The target is a DUF4351 domain-containing protein from Nonomuraea.

Target sequence: MTSTDWPVYSPFAREHYGRGLDEGRAEGAAEEAARMLMLVLGARGFHVPEDMRARISSCADLAQLEGWATRAVTVQSLKELFDQSG

Starting binder sequence: MSKEEELRELLALLRRYIRRIRREIEANESQGGEPDPEDRAYLEAAFHAARRILDRIERVARQ

The two are predicted to dock like this:
Amino acid sequence: MTSTDWPVYSPFAREHYGRGLDEGRAEGAAEEAARMLMLVLGARGFHVPEDMRARISSCADLAQLEGWATRAVTVQSLKELFDQSG
Amino acid sequence: MSKEEELRELLALLRRYIRRIRREIEANESQGGEPDPEDRAYLEAAFHAARRILDRIERVARQ
């Protein structure tokens, strides 16, 4: 049996931090933006290769993640999403 | 399914996802466990980031 359910928010990930509030807030925001981006890409049927998935999950720049998640709604390809320079 | 219908379904999915985060925050505070300040800060930041992204997506969808 292989699950195809959407990612579910897990409180267990937070118990591994043990950090100060400022670092926890920054990491929570970035992780959630990355999850939103992956949800949008999956819902649109894009295949995200493992190296791109790792890039997204390790990105700490919240503004970049939010921009990517928003553009993911309208882009025609993953290449367009990441190659746009401004 | 048309492109407009696919977008509406995506928004519905994202709204349900964000609603689950909010319900988890509220359940955690009201169920008698003492909330950890680090957990609360994490959850609130996650909720606000997700909400900001959804607001932007809704604007793009409406054009």

All structures and binding changes here come from a computer model's assessment of predicted interfaces, not from measurement.

## Step 1: position 50

Q: The starting binder is the first working design, meaning the best so far. What does the substitution A50T do to its binding?

A: It greatly impairs predicted binding and is dropped. Like alanine, Thr50 rests against target Met36. Binder Glu6 gains a salt bridge to target Arg44, while binder Ile21 loses target Glu32. The site may be too snug for a branched, polar side chain.

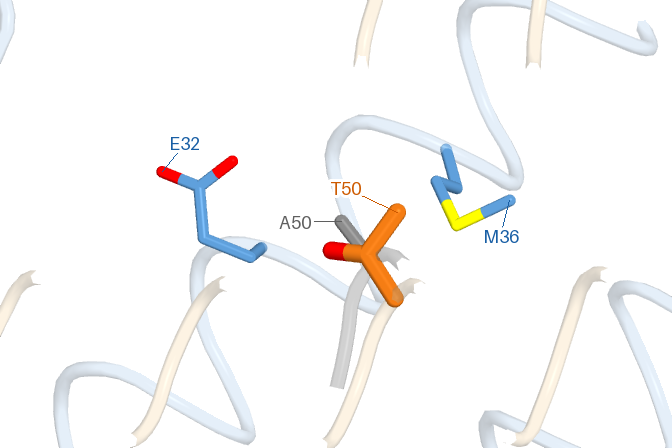
A50T near target Glu32 and Met36, with the old side chain gray, the new one orange and target residues blue. Only one of the repeated predictions is pictured each time, with dashes for its possible hydrogen bonds; a bond that most other predictions lack is treated as absent in the text.

## Step 2: positions 39, 42 and 43

Q: After D39Y+Y42H+L43Y, how does the binder compare with the working design?

A: It is predicted to bind comparably and is not adopted. Binder Tyr42 lay against target Tyr9, Tyr17 and Gly28 and hydrogen-bonded to Glu31. His42 instead meets target Glu27 and Gly28 and bonds to the Gly24 backbone, so another ring seems able to serve. Position 39 only grazes the target either way, and position 43 loses target Tyr9.

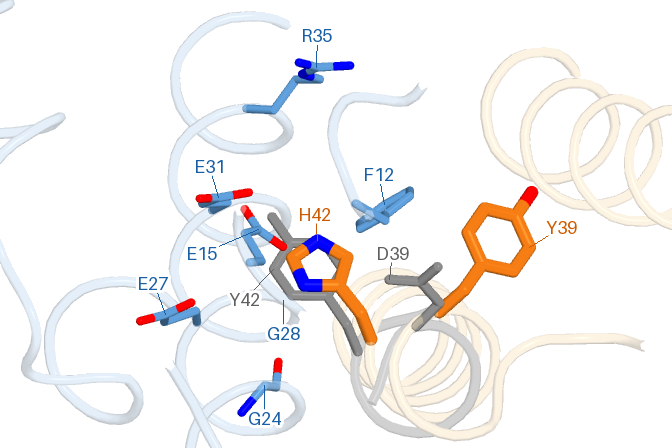
Y42H and D39Y with target Phe12, Gly24, Glu27 and Gly28.

## Step 3: positions 17, 39 and 42

Q: With Y17Q+D39T+Y42H, would the complex be more or less stable?

A: Much less stable, the model predicts, and the binder cannot be placed reliably. Binder Tyr17, which hydrogen-bonds to target Glu32 and touches Met36 and Leu39, changes along with Tyr42 and the peripheral Asp39. No single substitution can be blamed, and none is kept.

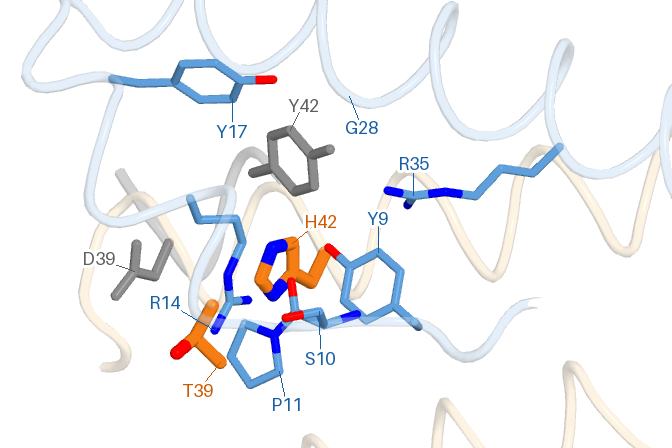
Y42H and D39T overlaid on the earlier pose, near target Tyr9, Tyr17 and Gly28.

## Step 4: positions 39, 45 and 50

Q: Is the D39N+A45S+A50H variant worse at binding than the working design?

A: Yes, far worse in the prediction, with an uncertain binding arrangement, so it is discarded. Binder Ala45 sat against target Arg25, and Ala50 against Met36. Crowding by His50 would fit step 1, but the other substitutions may contribute.

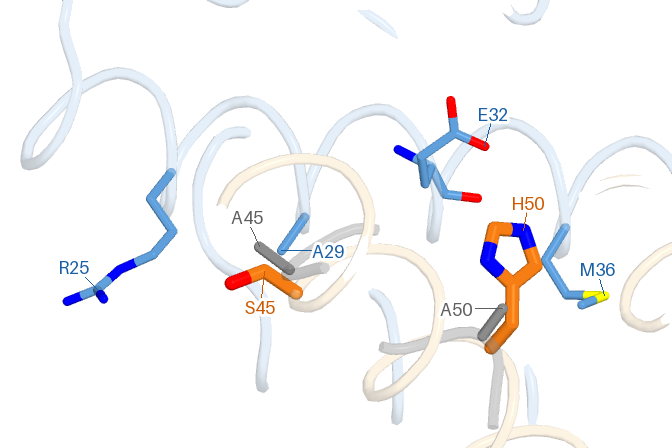
A50H and A45S with target Arg25, Ala29, Glu32 and Met36.

## Step 5: position 57

Q: What would you expect I57L to do to binding strength, if anything?

A: Probably weaken it sharply, according to the model, so Ile57 stays. Leu57 keeps target Val73 and adds Thr70, while binder Tyr42 settles against target Glu31. These contacts do not explain the loss. Isoleucine's branching close to the backbone may simply fit better.

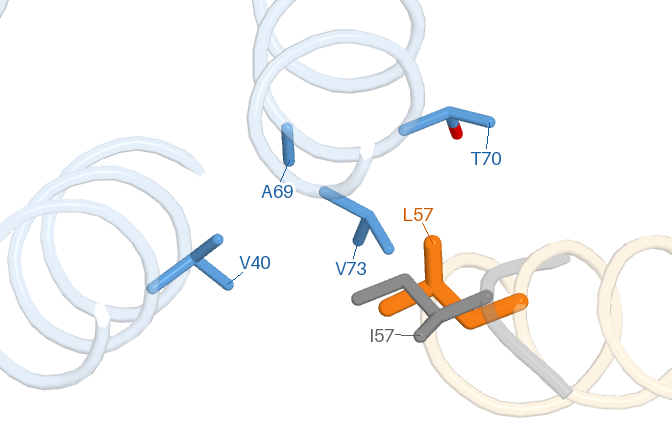
I57L with target Thr70 and Val73.

## Step 6: positions 14, 17 and 45

Q: What does L14E+Y17I+A45F do to binding?

A: It severely impairs predicted binding, leaves no dependable model of the complex and is rejected. Binder Leu14 nestles among target Met36, Leu39 and Val40, where a charge would probably be costly. However, Ile17 also cannot hydrogen-bond to target Glu32, and Phe45 brings bulk beside target Arg25.

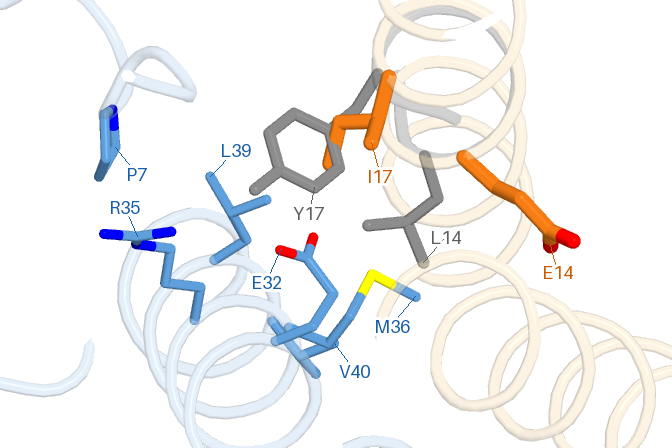
Y17I and L14E overlaid on the earlier pose, near target Glu32, Met36, Leu39 and Val40.

## Step 7: position 24

Q: Following E24Y, how does the binder compare with the working design?

A: It is predicted to bind far worse, in no well-defined position, and is dropped. Binder Glu24 only brushes target Tyr9, so its contacts offer little explanation.

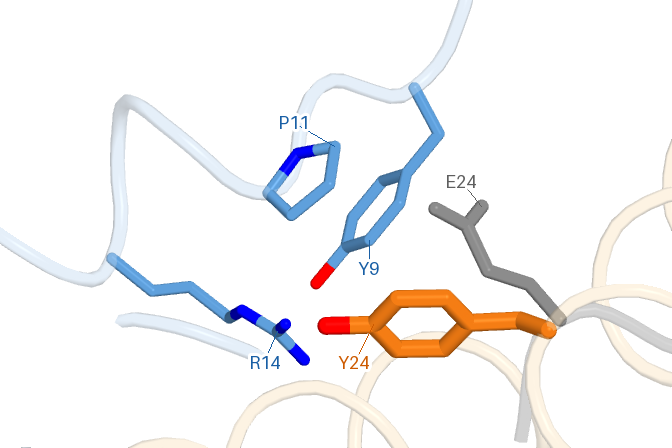
E24Y overlaid on the earlier pose, near target Tyr9, Pro11 and Arg14.

## Step 8: position 42

Q: Would Y42N make the complex more or less stable?

A: Much less stable by prediction, with the binder's placement in doubt, so Tyr42 stays. Glycine has no side chain, and target Gly28 leaves a flat surface that suits a ring. Asparagine can hydrogen-bond but probably cannot cover that surface.

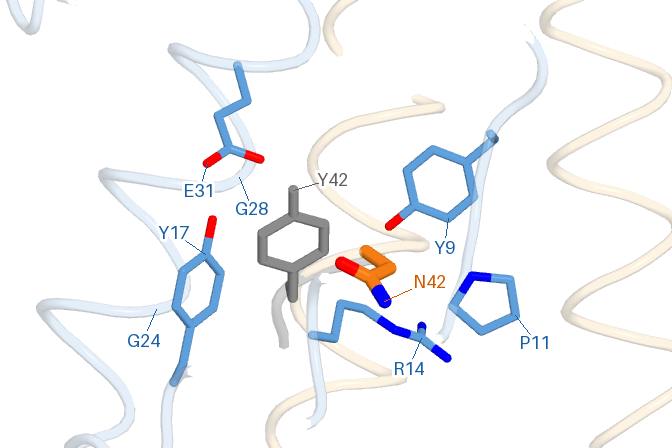
Y42N overlaid on the earlier pose, near target Tyr9, Tyr17, Gly28 and Glu31.

## Step 9: positions 38, 46 and 52

Q: Does the E38N+A46N+R52H variant bind worse than the working design?

A: Yes, its computed binding is far worse and its docking unreliable, so it is discarded. Binder Glu38 touched target Leu21, Ala46 lay against target Glu32, and Arg52 formed a salt bridge with target Glu66. Crowding at 46 and lost charge at 52 are plausible causes that this step cannot separate.

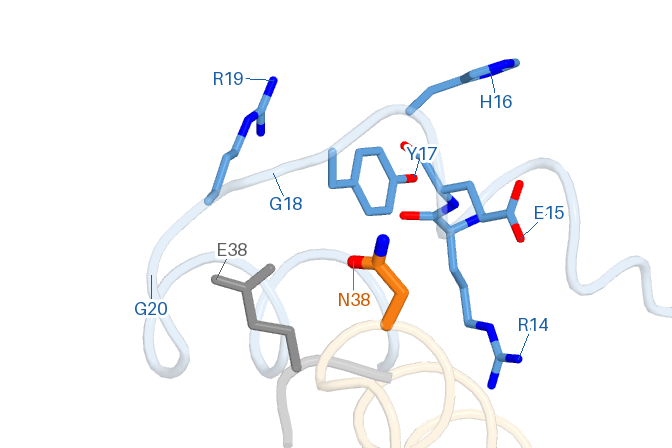
E38N overlaid on the earlier pose, near target Tyr17, Gly18 and Gly20.

## Step 10: position 13

Q: What effect on binding would you expect from L13Q?

A: Probably a large weakening, says the model, which finds no convincing complex. Binder Leu13 is retained. It has no consistent contact with the target, but may support the binder's fold or shield the nearby hydrophobic patch better than polar glutamine.

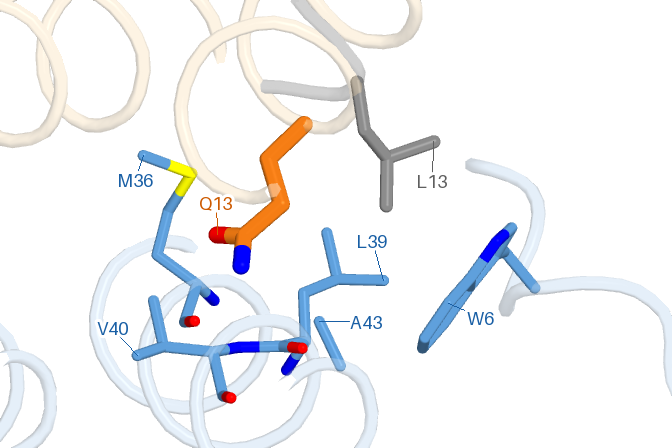
L13Q overlaid on the earlier pose, near target Met36, Leu39 and Val40.

## Step 11: position 56

Q: What does R56Y do to binding?

A: It impairs predicted binding and is not kept. Binder Arg56 forms a salt bridge with target Glu66, whereas Tyr56 leans on Thr70. Binder Tyr42 and Ala45 gain contact with target Glu31 and Ala29, respectively, and Ala41 loses target Arg25. The bulky ring seems a poor exchange for the charge pair.

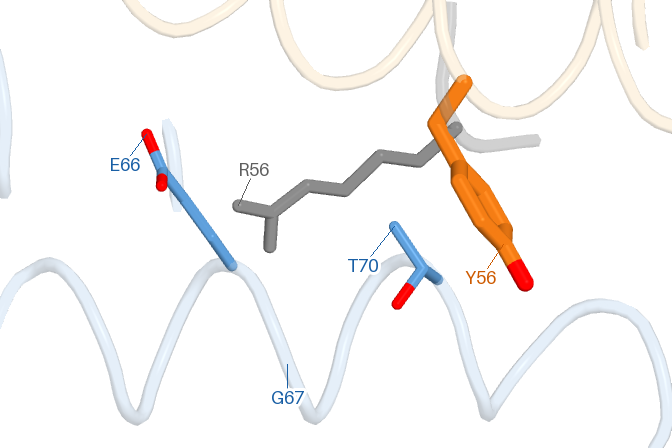
R56Y with target Glu66, Gly67 and Thr70.

## Step 12: position 42

Q: After Y42S, how does the binder compare with the working design?

A: Predicted binding is far worse and the pose uncertain, so Tyr42 remains. Serine offers a hydroxyl without the ring that covers target Gly28, which reinforces the inference from step 8.

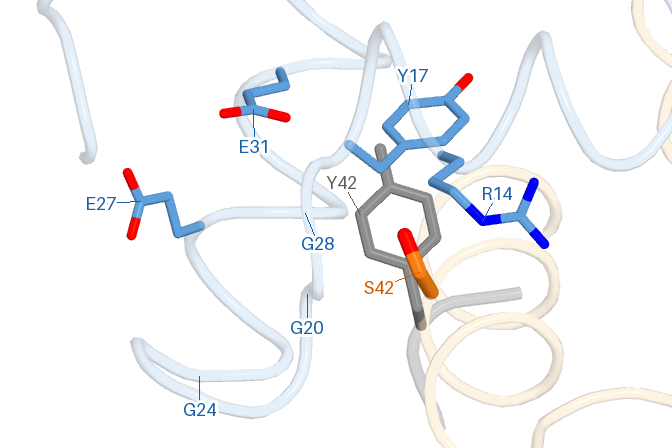
Y42S with target Gly24, Glu27, Gly28 and Glu31.

## Step 13: position 54

Q: With L54N, would the complex be more or less stable?

A: Much less stable in the model, with no trustworthy arrangement, so Leu54 stays. This binder residue only skims target Met36. It may chiefly hold the binder's helices together, a job that suits polar asparagine poorly.

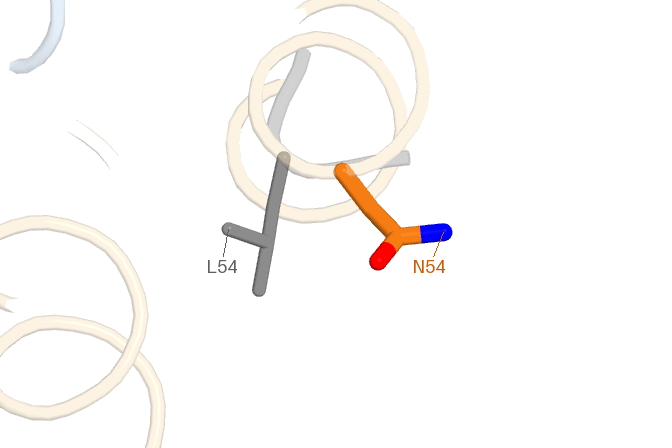
L54N overlaid on the earlier pose, with no target residue close enough to draw.

## Step 14: positions 9, 13 and 45

Q: Is the E9L+L13I+A45G variant worse at binding than the working design?

A: No, it is predicted to be better and becomes the working design. Binder Ile13 reaches target Leu39, while position 9 still has no lasting contact. Gly45 lightly touches target Arg25, Gly28 and Ala29, where alanine rested on Arg25. Binder Ala41 gains target Leu21, and Tyr42 lies against target Glu31. Added hydrophobic contact and a closer approach of the helices could both help, but neither is isolated.

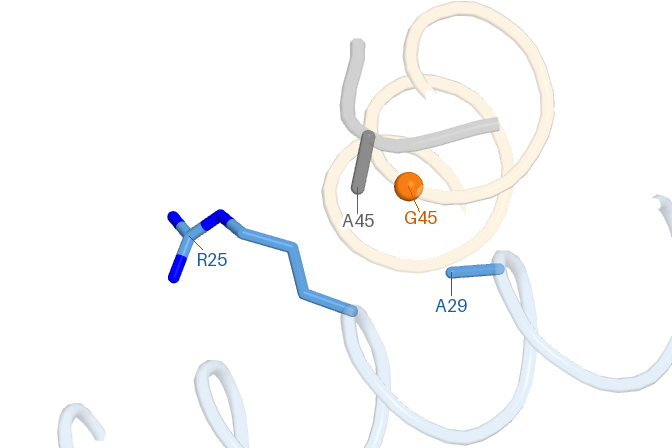
A45G with target Arg25 and Ala29.

## Step 15: positions 6, 17 and 56

Q: What would you expect E6A+Y17I+R56H to do to binding, if anything?

A: Probably nothing, by the model's estimate, and it is not adopted. Binder Ala6 loses the working design's salt bridge to target Arg44, and His56 loses the one to Glu66 but keeps Thr70. Ile17 gives up the hydrogen bond and only grazes target Glu32 and Leu39, while binder Leu10 gains target Ala43. These polar links appear dispensable in this combination, so lost charge may not fully explain step 11.

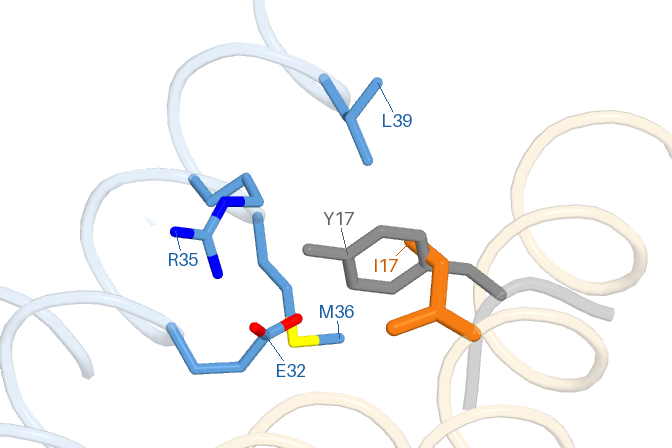
Y17I with target Glu32, Arg35, Met36 and Leu39.

## Step 16: position 17

Q: What does Y17Q do to binding?

A: It greatly enhances predicted binding and joins the working design. Like tyrosine, binder Gln17 hydrogen-bonds to target Glu32 and touches Met36 and Leu39. Binder Leu10 gains target Ala43, as it did without net benefit in step 15, so the contacts do not explain the size of the gain. Slimmer glutamine may keep the bond with less crowding. Its poor showing in step 3 came with other substitutions and an earlier design.

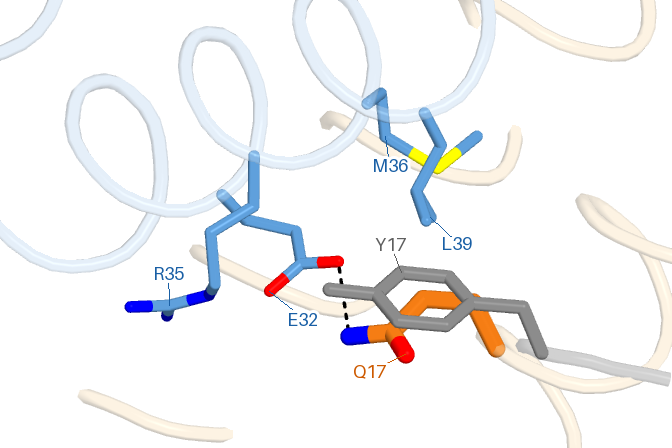
Y17Q with target Glu32, Arg35, Met36 and Leu39.

## Step 17: position 42

Q: Following Y42F, how does the binder compare with the working design?

A: It is predicted to bind comparably, and Tyr42 stays. Phe42 still covers target Glu27, Gly28 and Glu31 but loses the hydrogen bonds to Glu31 and Arg35. Binder Glu38 settles against target Leu21, and binder Arg20 comes near the like-charged target Arg35. The ring evidently matters more than its hydroxyl.

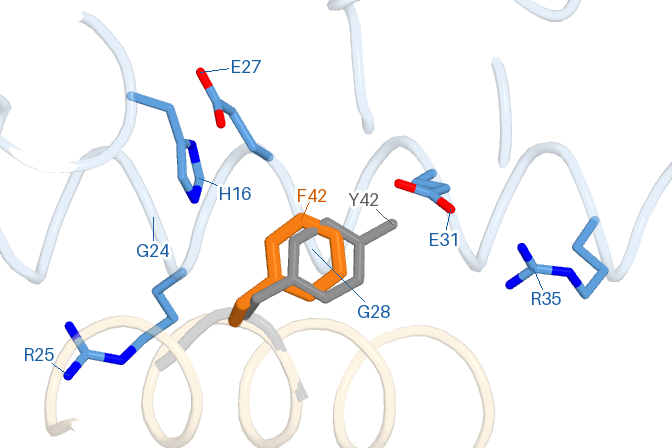
Y42F with target Glu27, Gly28, Glu31 and Arg35.

## Step 18: positions 38, 42 and 57

Q: Would E38V+Y42F+I57V make the complex more or less stable?

A: About equally stable in the prediction, so the working design stands. Binder Val38, like glutamate, is only loosely in touch around target Leu21. Phe42 keeps the ring contacts and adds target Gly24. Val57 holds target Val73 and, unlike leucine, shares isoleucine's branching near the backbone.

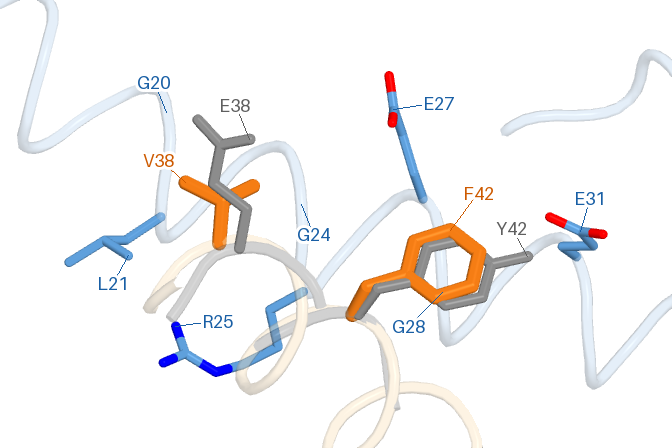
Y42F and E38V with target Leu21, Gly24, Glu27, Gly28 and Glu31.

## What the target wants

The best design carries E9L+L13I+A45G+Y17Q and is predicted to bind far better than the start, with a confidently modelled interface.

Final binder sequence: MSKEEELRLLLAILRRQIRRIRREIEANESQGGEPDPEDRAYLEGAFHAARRILDRIERVARQ

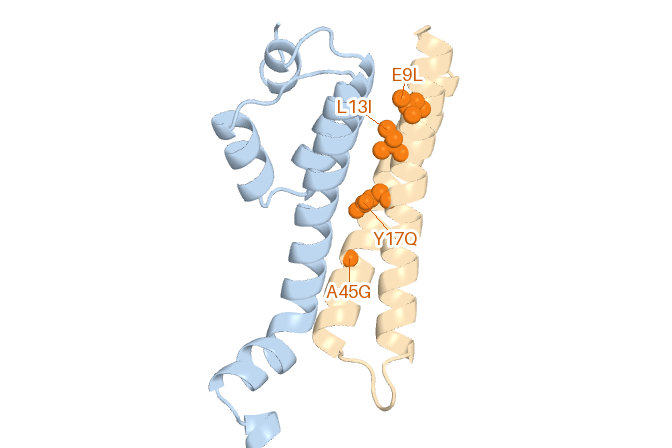
The final complex, with the target pale blue, the binder pale orange and side chains that differ from the start as orange spheres.

On the binder's first helix, the predictions favor hydrophobic Leu10, Ile13 and Leu14 over the patch formed by target Met36, Leu39, Val40 and Ala43. Beside them, they favor Gln17 hydrogen-bonded to target Glu32.

On the second helix, they favor an aromatic ring at 42 over target Gly28, and small residues at 45, 46, 49 and 50, where the helices meet closely. Ile53 contacts target Ala33, Met36, Glu66 and Ala69, and isoleucine or perhaps valine suits 57 against target Val73. Binder Glu44 and Arg52 pair with target Arg25 and Glu66, though neither is tested alone.

The predictions argue against small polar residues at binder position 42, threonine at 50, leucine at 57, tyrosine at 24 or 56, and polar replacements at 13 or 54, even where the original side chain hardly meets the target.